# Fitting a minibinder to a bacterial lysozyme

A protein surface that mixes hydrocarbon, polar groups and charges poses a chemical problem: a binder must cover the greasy parts while compensating each polar group for the water it displaces. Here that surface belongs to a lysozyme from Gammaproteobacteria, and its partner is an 85-residue minibinder. All structures and outcomes below are computed predictions, not laboratory measurements.

Target sequence: MFNEIEFKRKLDAEGIAFIKKHEGFSTTAYKDSAGIYTIGYGSIQIFGRAVRHDDVITEHQAINQMIIDLETFEHAVNEYVYVYLTQKQYTALVSFTYNVGSHAFKTSTLLKKLNQSDYQAAADELLKWVNAGGERIQGLVNRRNDERALFLEDIKE

Starting binder: MALSARPGAYERVEVDGEPVWVEKGLFSPPPTDDPDEAEKSLESFLEDVPSLYTGDDEPPVPRDSPAFRRIAAALRRLLRRLRRR

The predicted pose of the binder on its target:
């Protein structure tokens, strides 16, 4: 019988701060490019419901909601990554998955290479995820570079 | 709203004149990646979600409904068209 006991990975405060800096911040609701009411650090839910056009929040409320929003993406990285991750690598992957979605992550070449213990190749795959709506987006390029740098920070060559 | 509470990770695509909410990465695949990756991502999403959401305050479309199957087929066609350039 296989031994299935292991520690669950979790974002720490530094990880939350890293992801937070890549999200825009607003105390008032606005429509994103897809027409979804958004608030705080990119949340589409607040107070247990969908964001409304007239919602106003504090930064503390925004951070609390962002932590809740991130739980799904933490679960995805924990479920699909079978190799060891440093805390910084974990943060980079959760940041990536939060931005592109769990199903894109699950089936990605990045994840395949990572689960083969090819950490460098996995890190380089991040740089490919730079398009939105068929166009190369500089903000995504910048985010992918920051995520790759964090992923590689503790790896000696 | 019964979106699965995945903020910032959803986008609206239009299929057959109707908006459908999907995860952002599904229709913006890397240009030089595995040709099957985008299709696998979409199938994984469709298999996992309990419902699809459309615009105009429409009720969610449950996974086990004929409307869901029709919309899923339309999403597959859209993805294939985008991959052909």
């Amino acid at each position: 019988m296989f031994n299935e006991i292991e520690f669950k990975r979790k974002l720490d405060a530094e990880g939350i701060a890293f992801i937070k800096k890549h999200e825009g911040f607003s105390t008032t609701a606005y429509k994103d490019s897809a027409g979804i009411y958004t608030i705080g650090y990119g949340s589409i839910q607040i107070f247990g419901r969908a964001v409304r056009h007239d919602d106003v929040i504090t930064e503390h409320q925004a951070i609390n909601q962002m932590i809740i929003d991130l739980e799904t993406f933490e679960h995805a990285v924990n479920e699909y990554v079978y190799v060891y991750l440093t805390q910084k690598q974990y943060t980079a992957l959760v940041s990536f998955t939060y931005n592109v979605g769990s199903h894109a992550f699950k089936t990605s070449t990045l994840l395949k290479k990572l689960n083969q213990s090819d950490y460098q190749a996995a890190a380089d795959e991040l740089l490919k995820w730079v398009n939105a709506g068929g166009e190369r987006i500089q903000g995504l390029v910048n985010r992918r570079n920051d995520e790759r740098a964090l992923f590689l920070e503790d790896i000696k060559e | 709203m019964a979106l699965s509470a995945r903020p910032g990770a959803y986008e609206r695509v239009e299929v057959d004149g109707e908006p459908v909410w999907v995860e952002k990465g599904l229709f913006s695949p890397p240009p030089t990646d595995d040709p099957d990756e985008a299709e696998k991502s979409l199938e994984s999403f469709l298999e996992d979600v309990p419902s699809l959401y459309t615009g105009d305050d429409e009720p969610p479309v449950p996974r086990d409904s004929p409307a869901f199957r029709r919309i899923a087929a339309a999403l597959r066609r859209l993805l294939r068209r985008l991959r052909r350039r």

Each mutant is made from, and compared with, the template, meaning the best design so far. Changes are always in the binder.

## 1. R12Q and S44T

Problem: If the template acquires R12Q and S44T, which way does binding move?

Solution: Sharply downward, by prediction. In the template, R12 on the first strand grazes target A34, while S44 on the first helix rests against target H103. The mutant has no reliable placement on the target. Threonine's extra methyl may crowd the histidine, but the loss of arginine's charge could also matter.

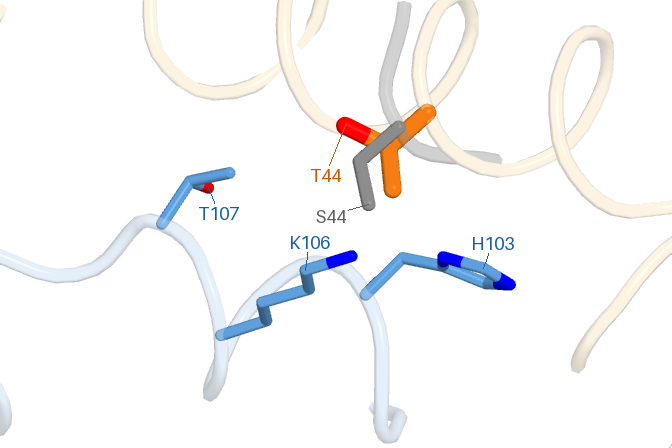
S44T near target H103, K106 and T107, with the old side chain gray, the new one orange and target residues blue. Only one of the repeated predictions is pictured each time, with dashes for its possible hydrogen bonds; a bond that most other predictions lack is treated as absent in the text.

## 2. E23D and G25P

Problem: Are E23D and G25P bad news for binding?

Solution: Yes, very bad news in the model. Binder E23, on the second strand, hydrogen-bonds to target H103 and to the backbone of target S102 and H103. Binder loop residue G25 makes a backbone hydrogen bond with target V100. The mutant's position is uncertain. Aspartate may be too short to reach, and proline both restricts the backbone and lacks an amide hydrogen.

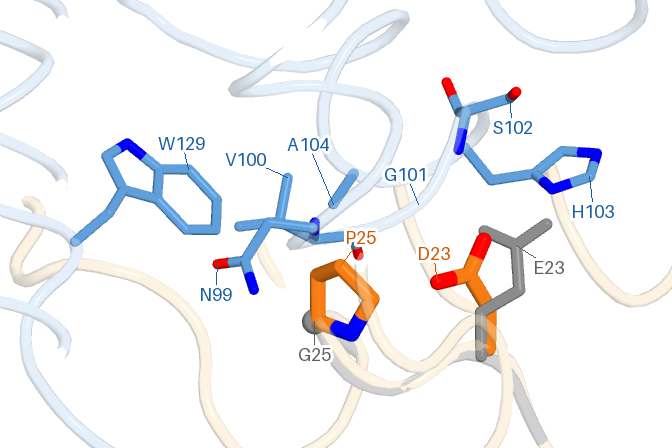
E23D and G25P, laid onto the template's pose, near target V100, S102 and H103.

## 3. D33E and E37K

Problem: Do D33E and E37K damage the interface?

Solution: Yes, predicted binding suffers badly. Binder D33, in a loop, has no lasting target contact, but E37 on the first helix lies against target T107 and S108 and hydrogen-bonds to T109. No dependable complex emerges. The charge reversal is the likelier cause, since lysine cannot accept hydrogen bonds as glutamate does.

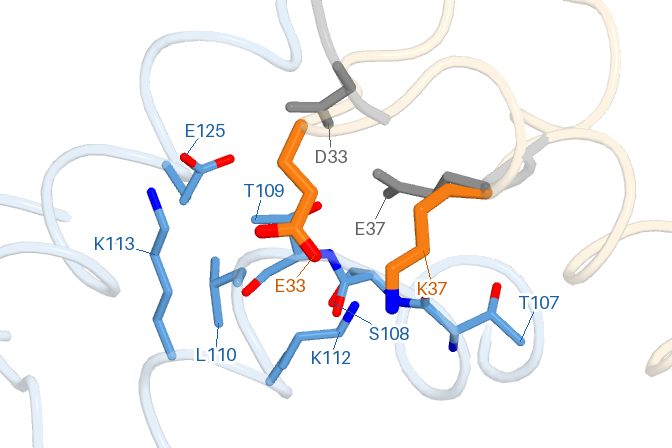
E37K and D33E, laid onto the template's pose, near target T107, T109 and K112.

## 4. E23S and S41I

Problem: Where does binding go with E23S and S41I?

Solution: Far down, the model suggests. Binder S41, on the first helix, hydrogen-bonds to target T107 through both side chain and backbone. Isoleucine replaces its hydroxyl with branched bulk, while serine at binder position 23 probably cannot reach target S102 and H103. Either could explain why the mutant finds no convincing fit.

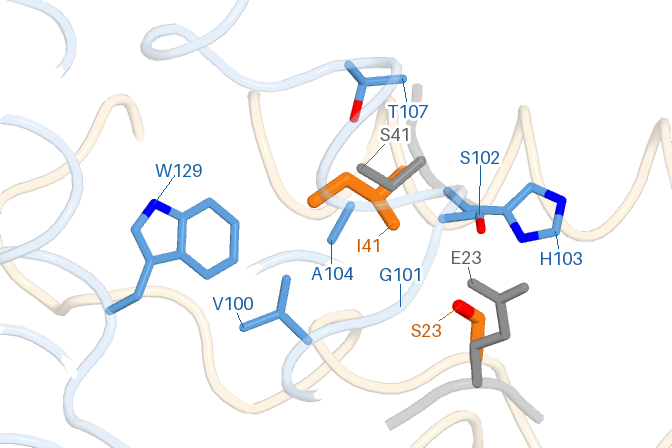
E23S and S41I with target S102, H103 and T107.

## 5. P7F and E23K

Problem: Do P7F and E23K spell trouble for binding?

Solution: Yes, serious trouble is predicted. Binder loop residue P7 nestles against target S43, I44 and D69, where a phenyl ring may not fit. Lysine at binder position 23 removes the carboxylate that bonds to target S102 and H103. With no trustworthy placement for the mutant, its new contacts are unknown.

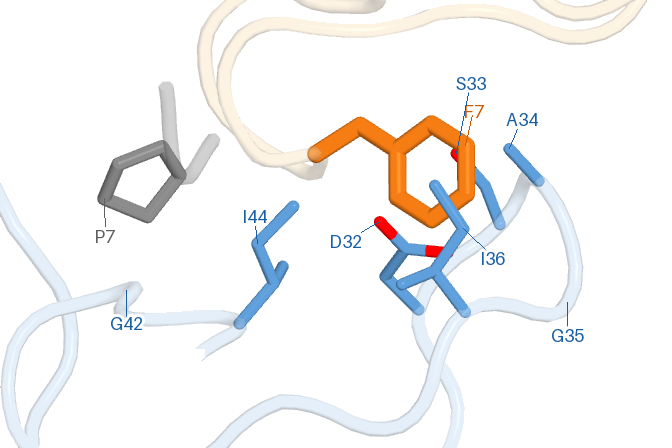
P7F, laid onto the template's pose, near target A34, I36 and I44.

## 6. W21M and S41M

Problem: Is the interface harmed by W21M and S41M?

Solution: Yes, binding is expected to suffer. Binder W21, on the second strand, covers target A34 and I36. Methionine keeps the hydrophobic character but not the broad, rigid face, and at binder position 41 it removes the hydroxyl that bonds to target T107. Both losses may contribute to the mutant's uncertain docking.

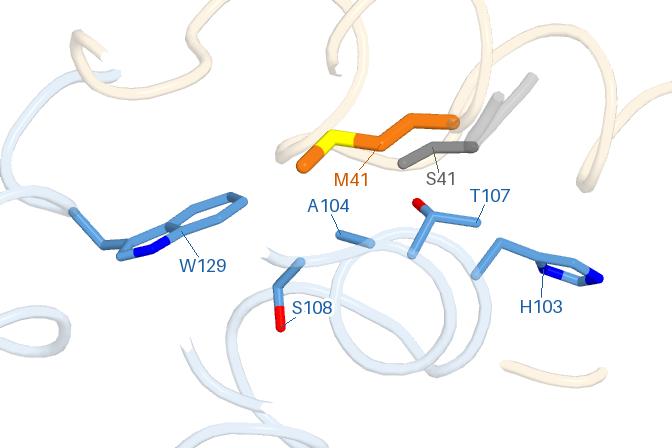
S41M beside target H103, A104 and T107.

## 7. D34L and S41M

Problem: Suppose the template takes on D34L and S41M: how does binding respond?

Solution: It falls steeply in the prediction. Binder loop residue D34 only brushes target K112, though leucine would forfeit any attraction between their charges. S41M again puts a long side chain where serine meets target T107, and again no clear pose results. Crowding there is plausible, but neither methionine mutant isolates it.

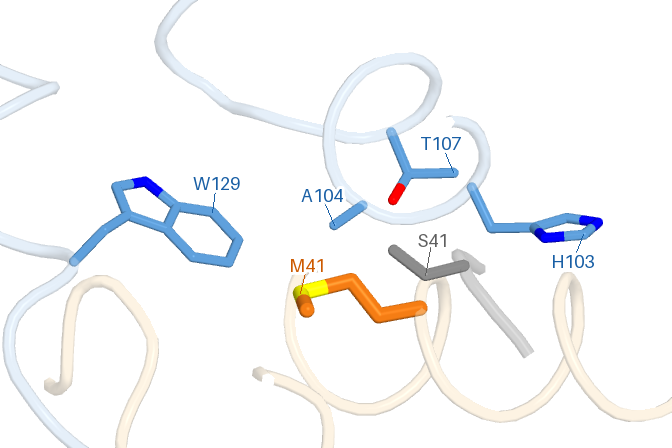
S41M with target A104, T107 and W129.

## 8. T32E and S41A

Problem: Are T32E and S41A bad news for binding?

Solution: No, they are good news for predicted binding. Binder loop residue T32 has no regular partner, whereas E32 lies against target K128, a suitable neighbour for an acid. Binder A41 rests on target T107 without serine's hydrogen bonds, so those appear dispensable. Meanwhile binder E37 trades its contacts with target S108 and T109 for a salt bridge with K112. The credit cannot be divided, and both changes enter the template.

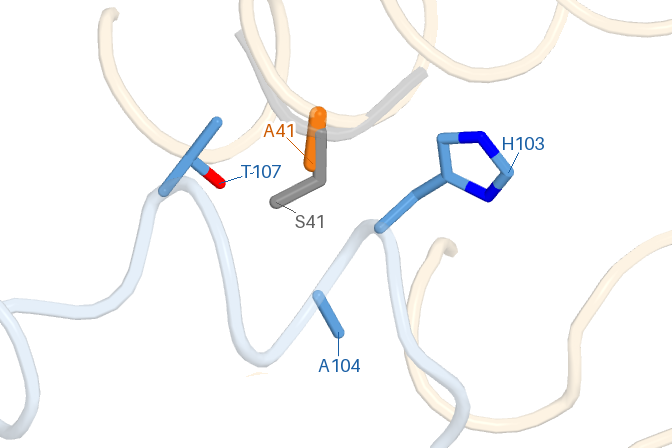
S41A beside target H103, A104 and T107.

## 9. R6F and P29A

Problem: Do R6F and P29A damage the interface?

Solution: Yes, modelled binding suffers greatly. Binder loop residue R6 skims target I44 and F73, while F6 holds no contact. Binder loop position 29 moves from target W129 to V100 as the pose shifts. Binder E37 regains hydrogen bonds to target T109 but nears the like-charged E125. Binder G25 loses its bond to target V100, and binder P30 leaves target K128 and W129, so the loop seems to surrender more than it gains.

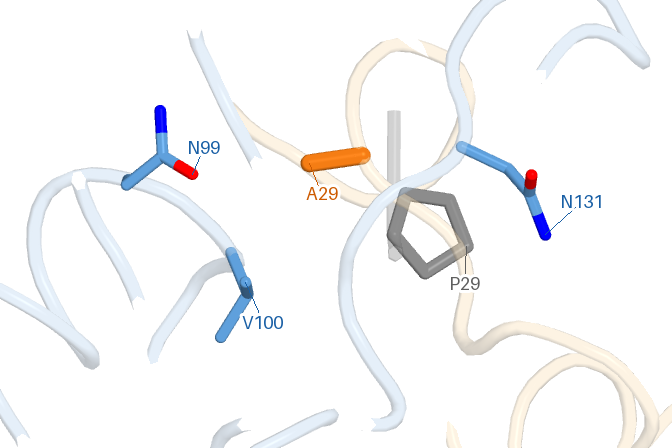
P29A near target N99, V100 and N131, with the old binder laid onto the new pose.

## 10. R6F and P30V

Problem: If the template acquires R6F and P30V, which way does binding move?

Solution: Probably nowhere; the prediction stays about level. The pose is different, however, and the backbone of binder F6 hydrogen-bonds to target Q45. Where binder P30 lies on target K128 and W129, V30 meets target N131 and bonds to it backbone to backbone. Gains and losses apparently cancel, and the template is kept.

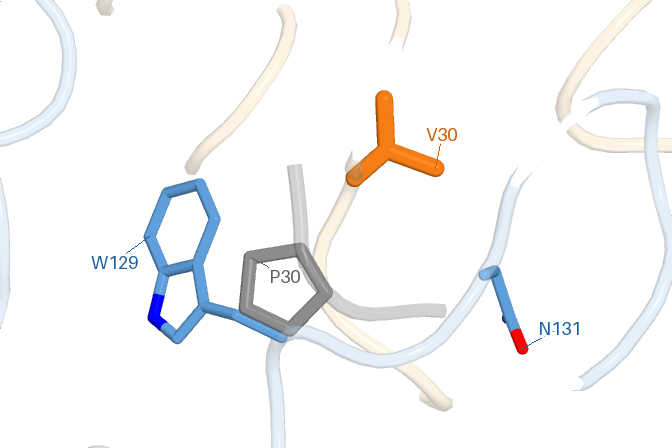
P30V near target W129 and N131, with the old binder laid onto the new pose.

## 11. E37D and A41N

Problem: Are E37D and A41N unwelcome news for binding?

Solution: Yes, a large loss is predicted. Binder E37 forms a salt bridge with target K112, which the shorter aspartate may struggle to keep. Asparagine brings a larger, polar group to where binder A41 touches target T107. These explanations remain tentative because the mutant cannot be placed reliably.

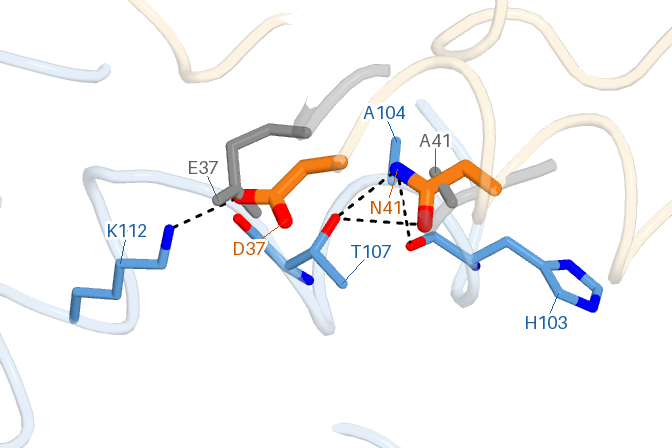
A41N and E37D with target A104, T107 and K112.

## 12. E11P and L26N

Problem: Do E11P and L26N hurt the interface?

Solution: Yes, computed binding drops severely. Binder E11, on the first strand, has no persistent contact, and loop residue L26 only grazes target H103 and A104. Such contacts do not explain the loss of a clear pose. Proline may disrupt the strand, or the leucine may support the binder's own fold.

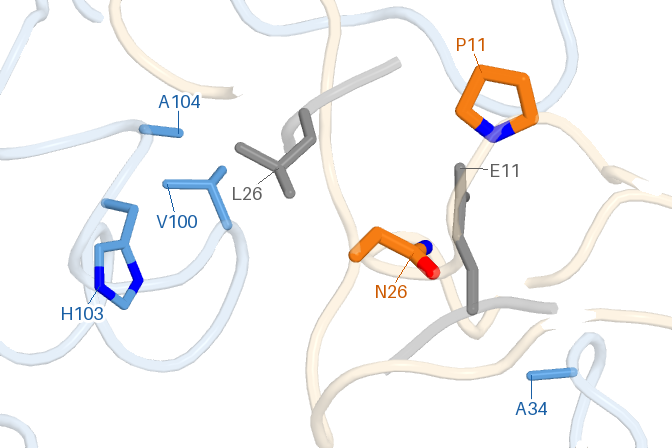
L26N and E11P, laid onto the template's pose, near target A34, H103 and A104.

## 13. P30S and E37R

Problem: Where does binding go with P30S and E37R?

Solution: Far downward, according to the model. Serine removes the ring that binder P30 sets against target K128 and W129. Arginine replaces the binder's acidic partner for target K112 with a positive charge. Repulsion and a looser loop could both account for the lack of a settled complex.

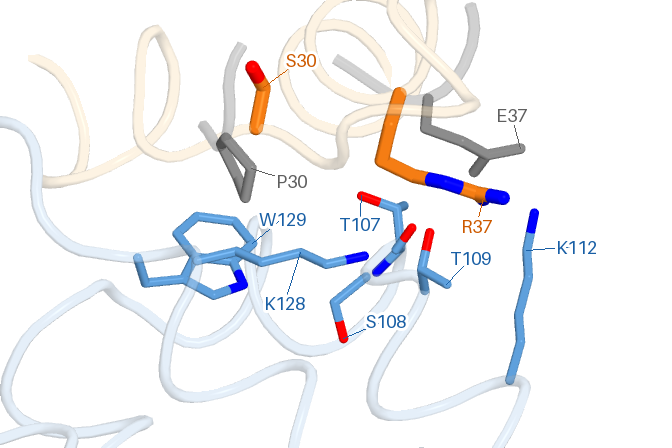
E37R and P30S, laid onto the template's pose, near target K112, K128 and W129.

## 14. R6L and P29A

Problem: Are R6L and P29A bad news for binding?

Solution: Yes, predicted binding weakens. In a different pose, binder L6 loses arginine's light touch on target I44 and F73. Binder A29 merely brushes target N131 and A132, where proline had leaned on W129. The smaller side chain seems to find too little in exchange here.

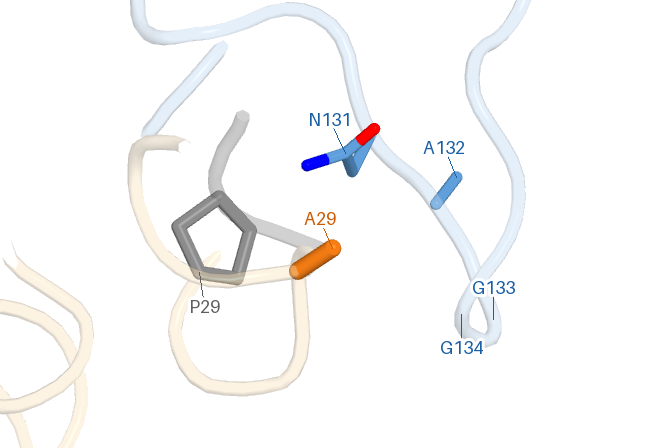
P29A near target N131 and A132, with the old binder laid onto the new pose.

## 15. G25Q and E32D

Problem: Is the interface damaged by G25Q and E32D?

Solution: Yes, binding is expected to decline. Binder Q25 touches target V100 and W129 and hydrogen-bonds to the N131 backbone, while binder D34 gains a salt bridge with target K112. However, glycine's backbone bond to target V100 disappears, the shorter binder D32 scarcely reaches target K128, and binder P29 leaves target W129. New contacts apparently need not repay those they displace.

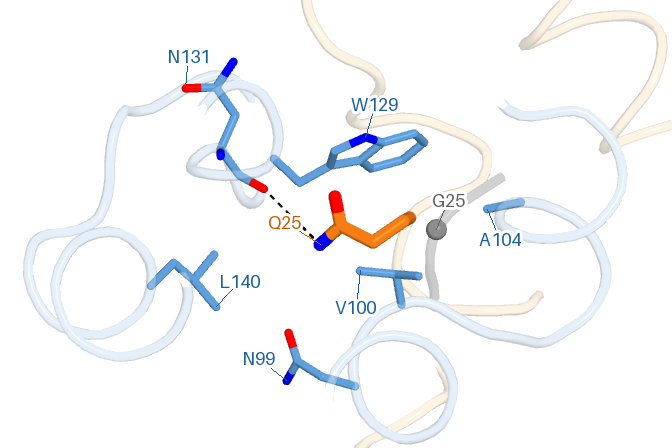
G25Q among target V100, W129 and N131.

## 16. P30D and F45E

Problem: Suppose the template takes on P30D and F45E: how does binding respond?

Solution: It plunges in the prediction. Binder F45, on the first helix, lies against target H103, and binder P30 against target K128 and W129. Both nonpolar rings become carboxylates, which are costly to remove from water. That cost may be why no credible pose appears.

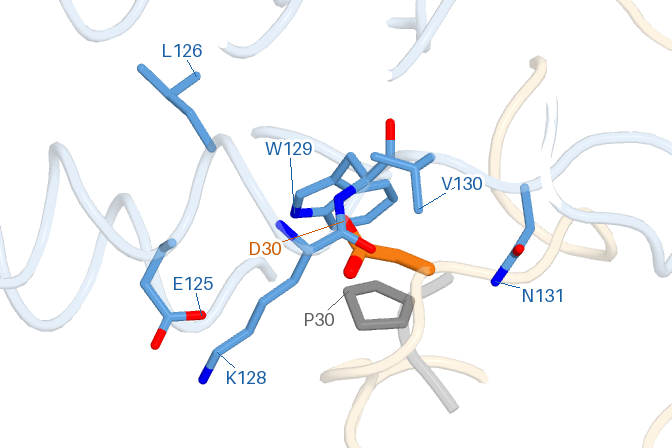
P30D, laid onto the template's pose, near target E125, K128 and W129.

## 17. P29I and A41G

Problem: Do P29I and A41G spell trouble for binding?

Solution: Yes, modelled binding is weaker. The pose shifts, taking binder position 29 from target W129 to N99, V100 and L140. Binder E32 gains a backbone bond with target K128 and a salt bridge with R136. Against this, binder P30 leaves target K128 and W129, and binder G25 loses its bond to target V100. Glycine at binder position 41 bonds to target T107 through its backbone, but lacks alanine's methyl and may loosen the helix.

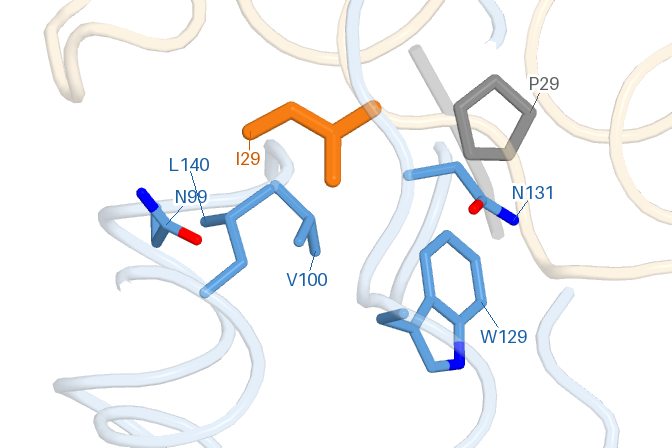
P29I near target N99, V100 and L140, with the old binder laid onto the new pose.

## 18. P29A and P30V

Problem: Do P29A and P30V damage the interface?

Solution: No, predicted binding benefits. As the pose shifts, both positions leave target W129, which binder P31 now covers. Binder A29 settles against target V100 and L140, and binder V30 forms backbone hydrogen bonds with target V130 and N131. Binder E32 adds another with target K128. These gains seem to outweigh losing the bond from binder G25 to target V100 and the salt bridge from binder E37 to target K112. Valine has the amide hydrogen that proline lacks, which may allow this strand-like pairing. Both changes are kept.

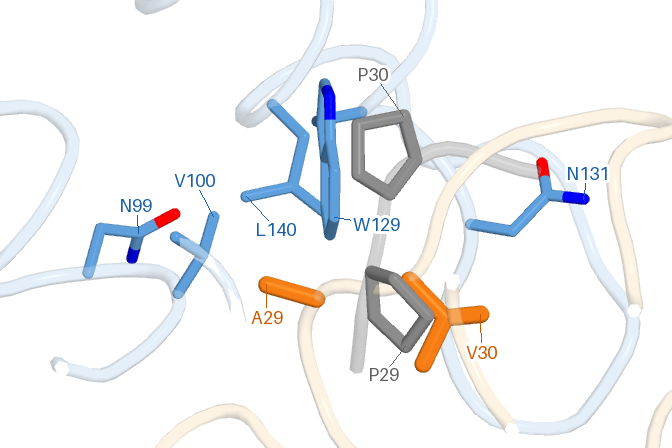
P30V and P29A near target V100, N131 and L140, with the old binder laid onto the new pose.

## The resulting design

Mutant 18 is the best design overall, carrying P29A, P30V, T32E and S41A. Its predicted binding is far better than the starting binder's, and its interface is modelled with confidence.

Final sequence: MALSARPGAYERVEVDGEPVWVEKGLFSAVPEDDPDEAEKALESFLEDVPSLYTGDDEPPVPRDSPAFRRIAAALRRLLRRLRRR

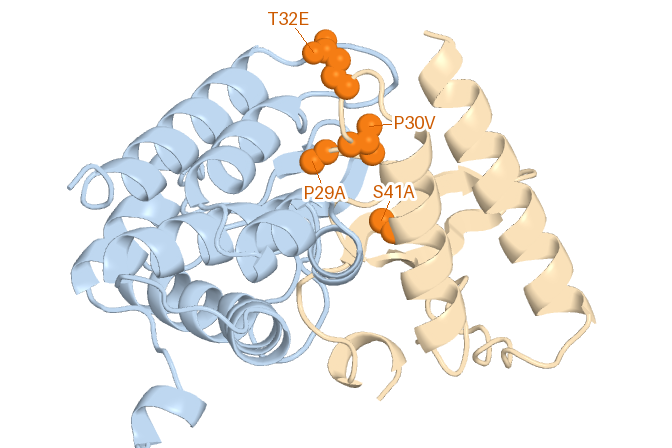
The whole final complex, with the target pale blue, the binder pale orange and side chains that differ from the start as orange spheres.

## What this target wants

The predictions favor a binder that surrounds target H103. Binder E23 supplies a long acidic side chain that bonds to this histidine and the adjoining backbone, while the small S44, aromatic F45 and acidic D48 meet it from the helix. Every mutant altering position 23, 44 or 45 fares far worse, though always alongside another change.

They also favor a binder loop that pairs with the backbone of target K128, V130 and N131. In the binder, that means a small nonpolar residue at 29, valine at 30, proline at 31 against target W129, and acids at 32 and 34 for salt bridges with target R136 and K128, respectively. Context matters: P29A and P30V help together, yet neither improves the template when paired with a change at position 6. Simply removing proline is no guarantee, since the mutants with serine or aspartate at 30 fare badly.

On the binder's first helix, the predictions favor alanine at 41, against target A104, and glutamate at 37, bonded to target T109. With the caution that no change is tested alone, they argue against larger side chains or glycine at 41, shortened or positive side chains at 23 and 37, and an acid in place of the ring at 45.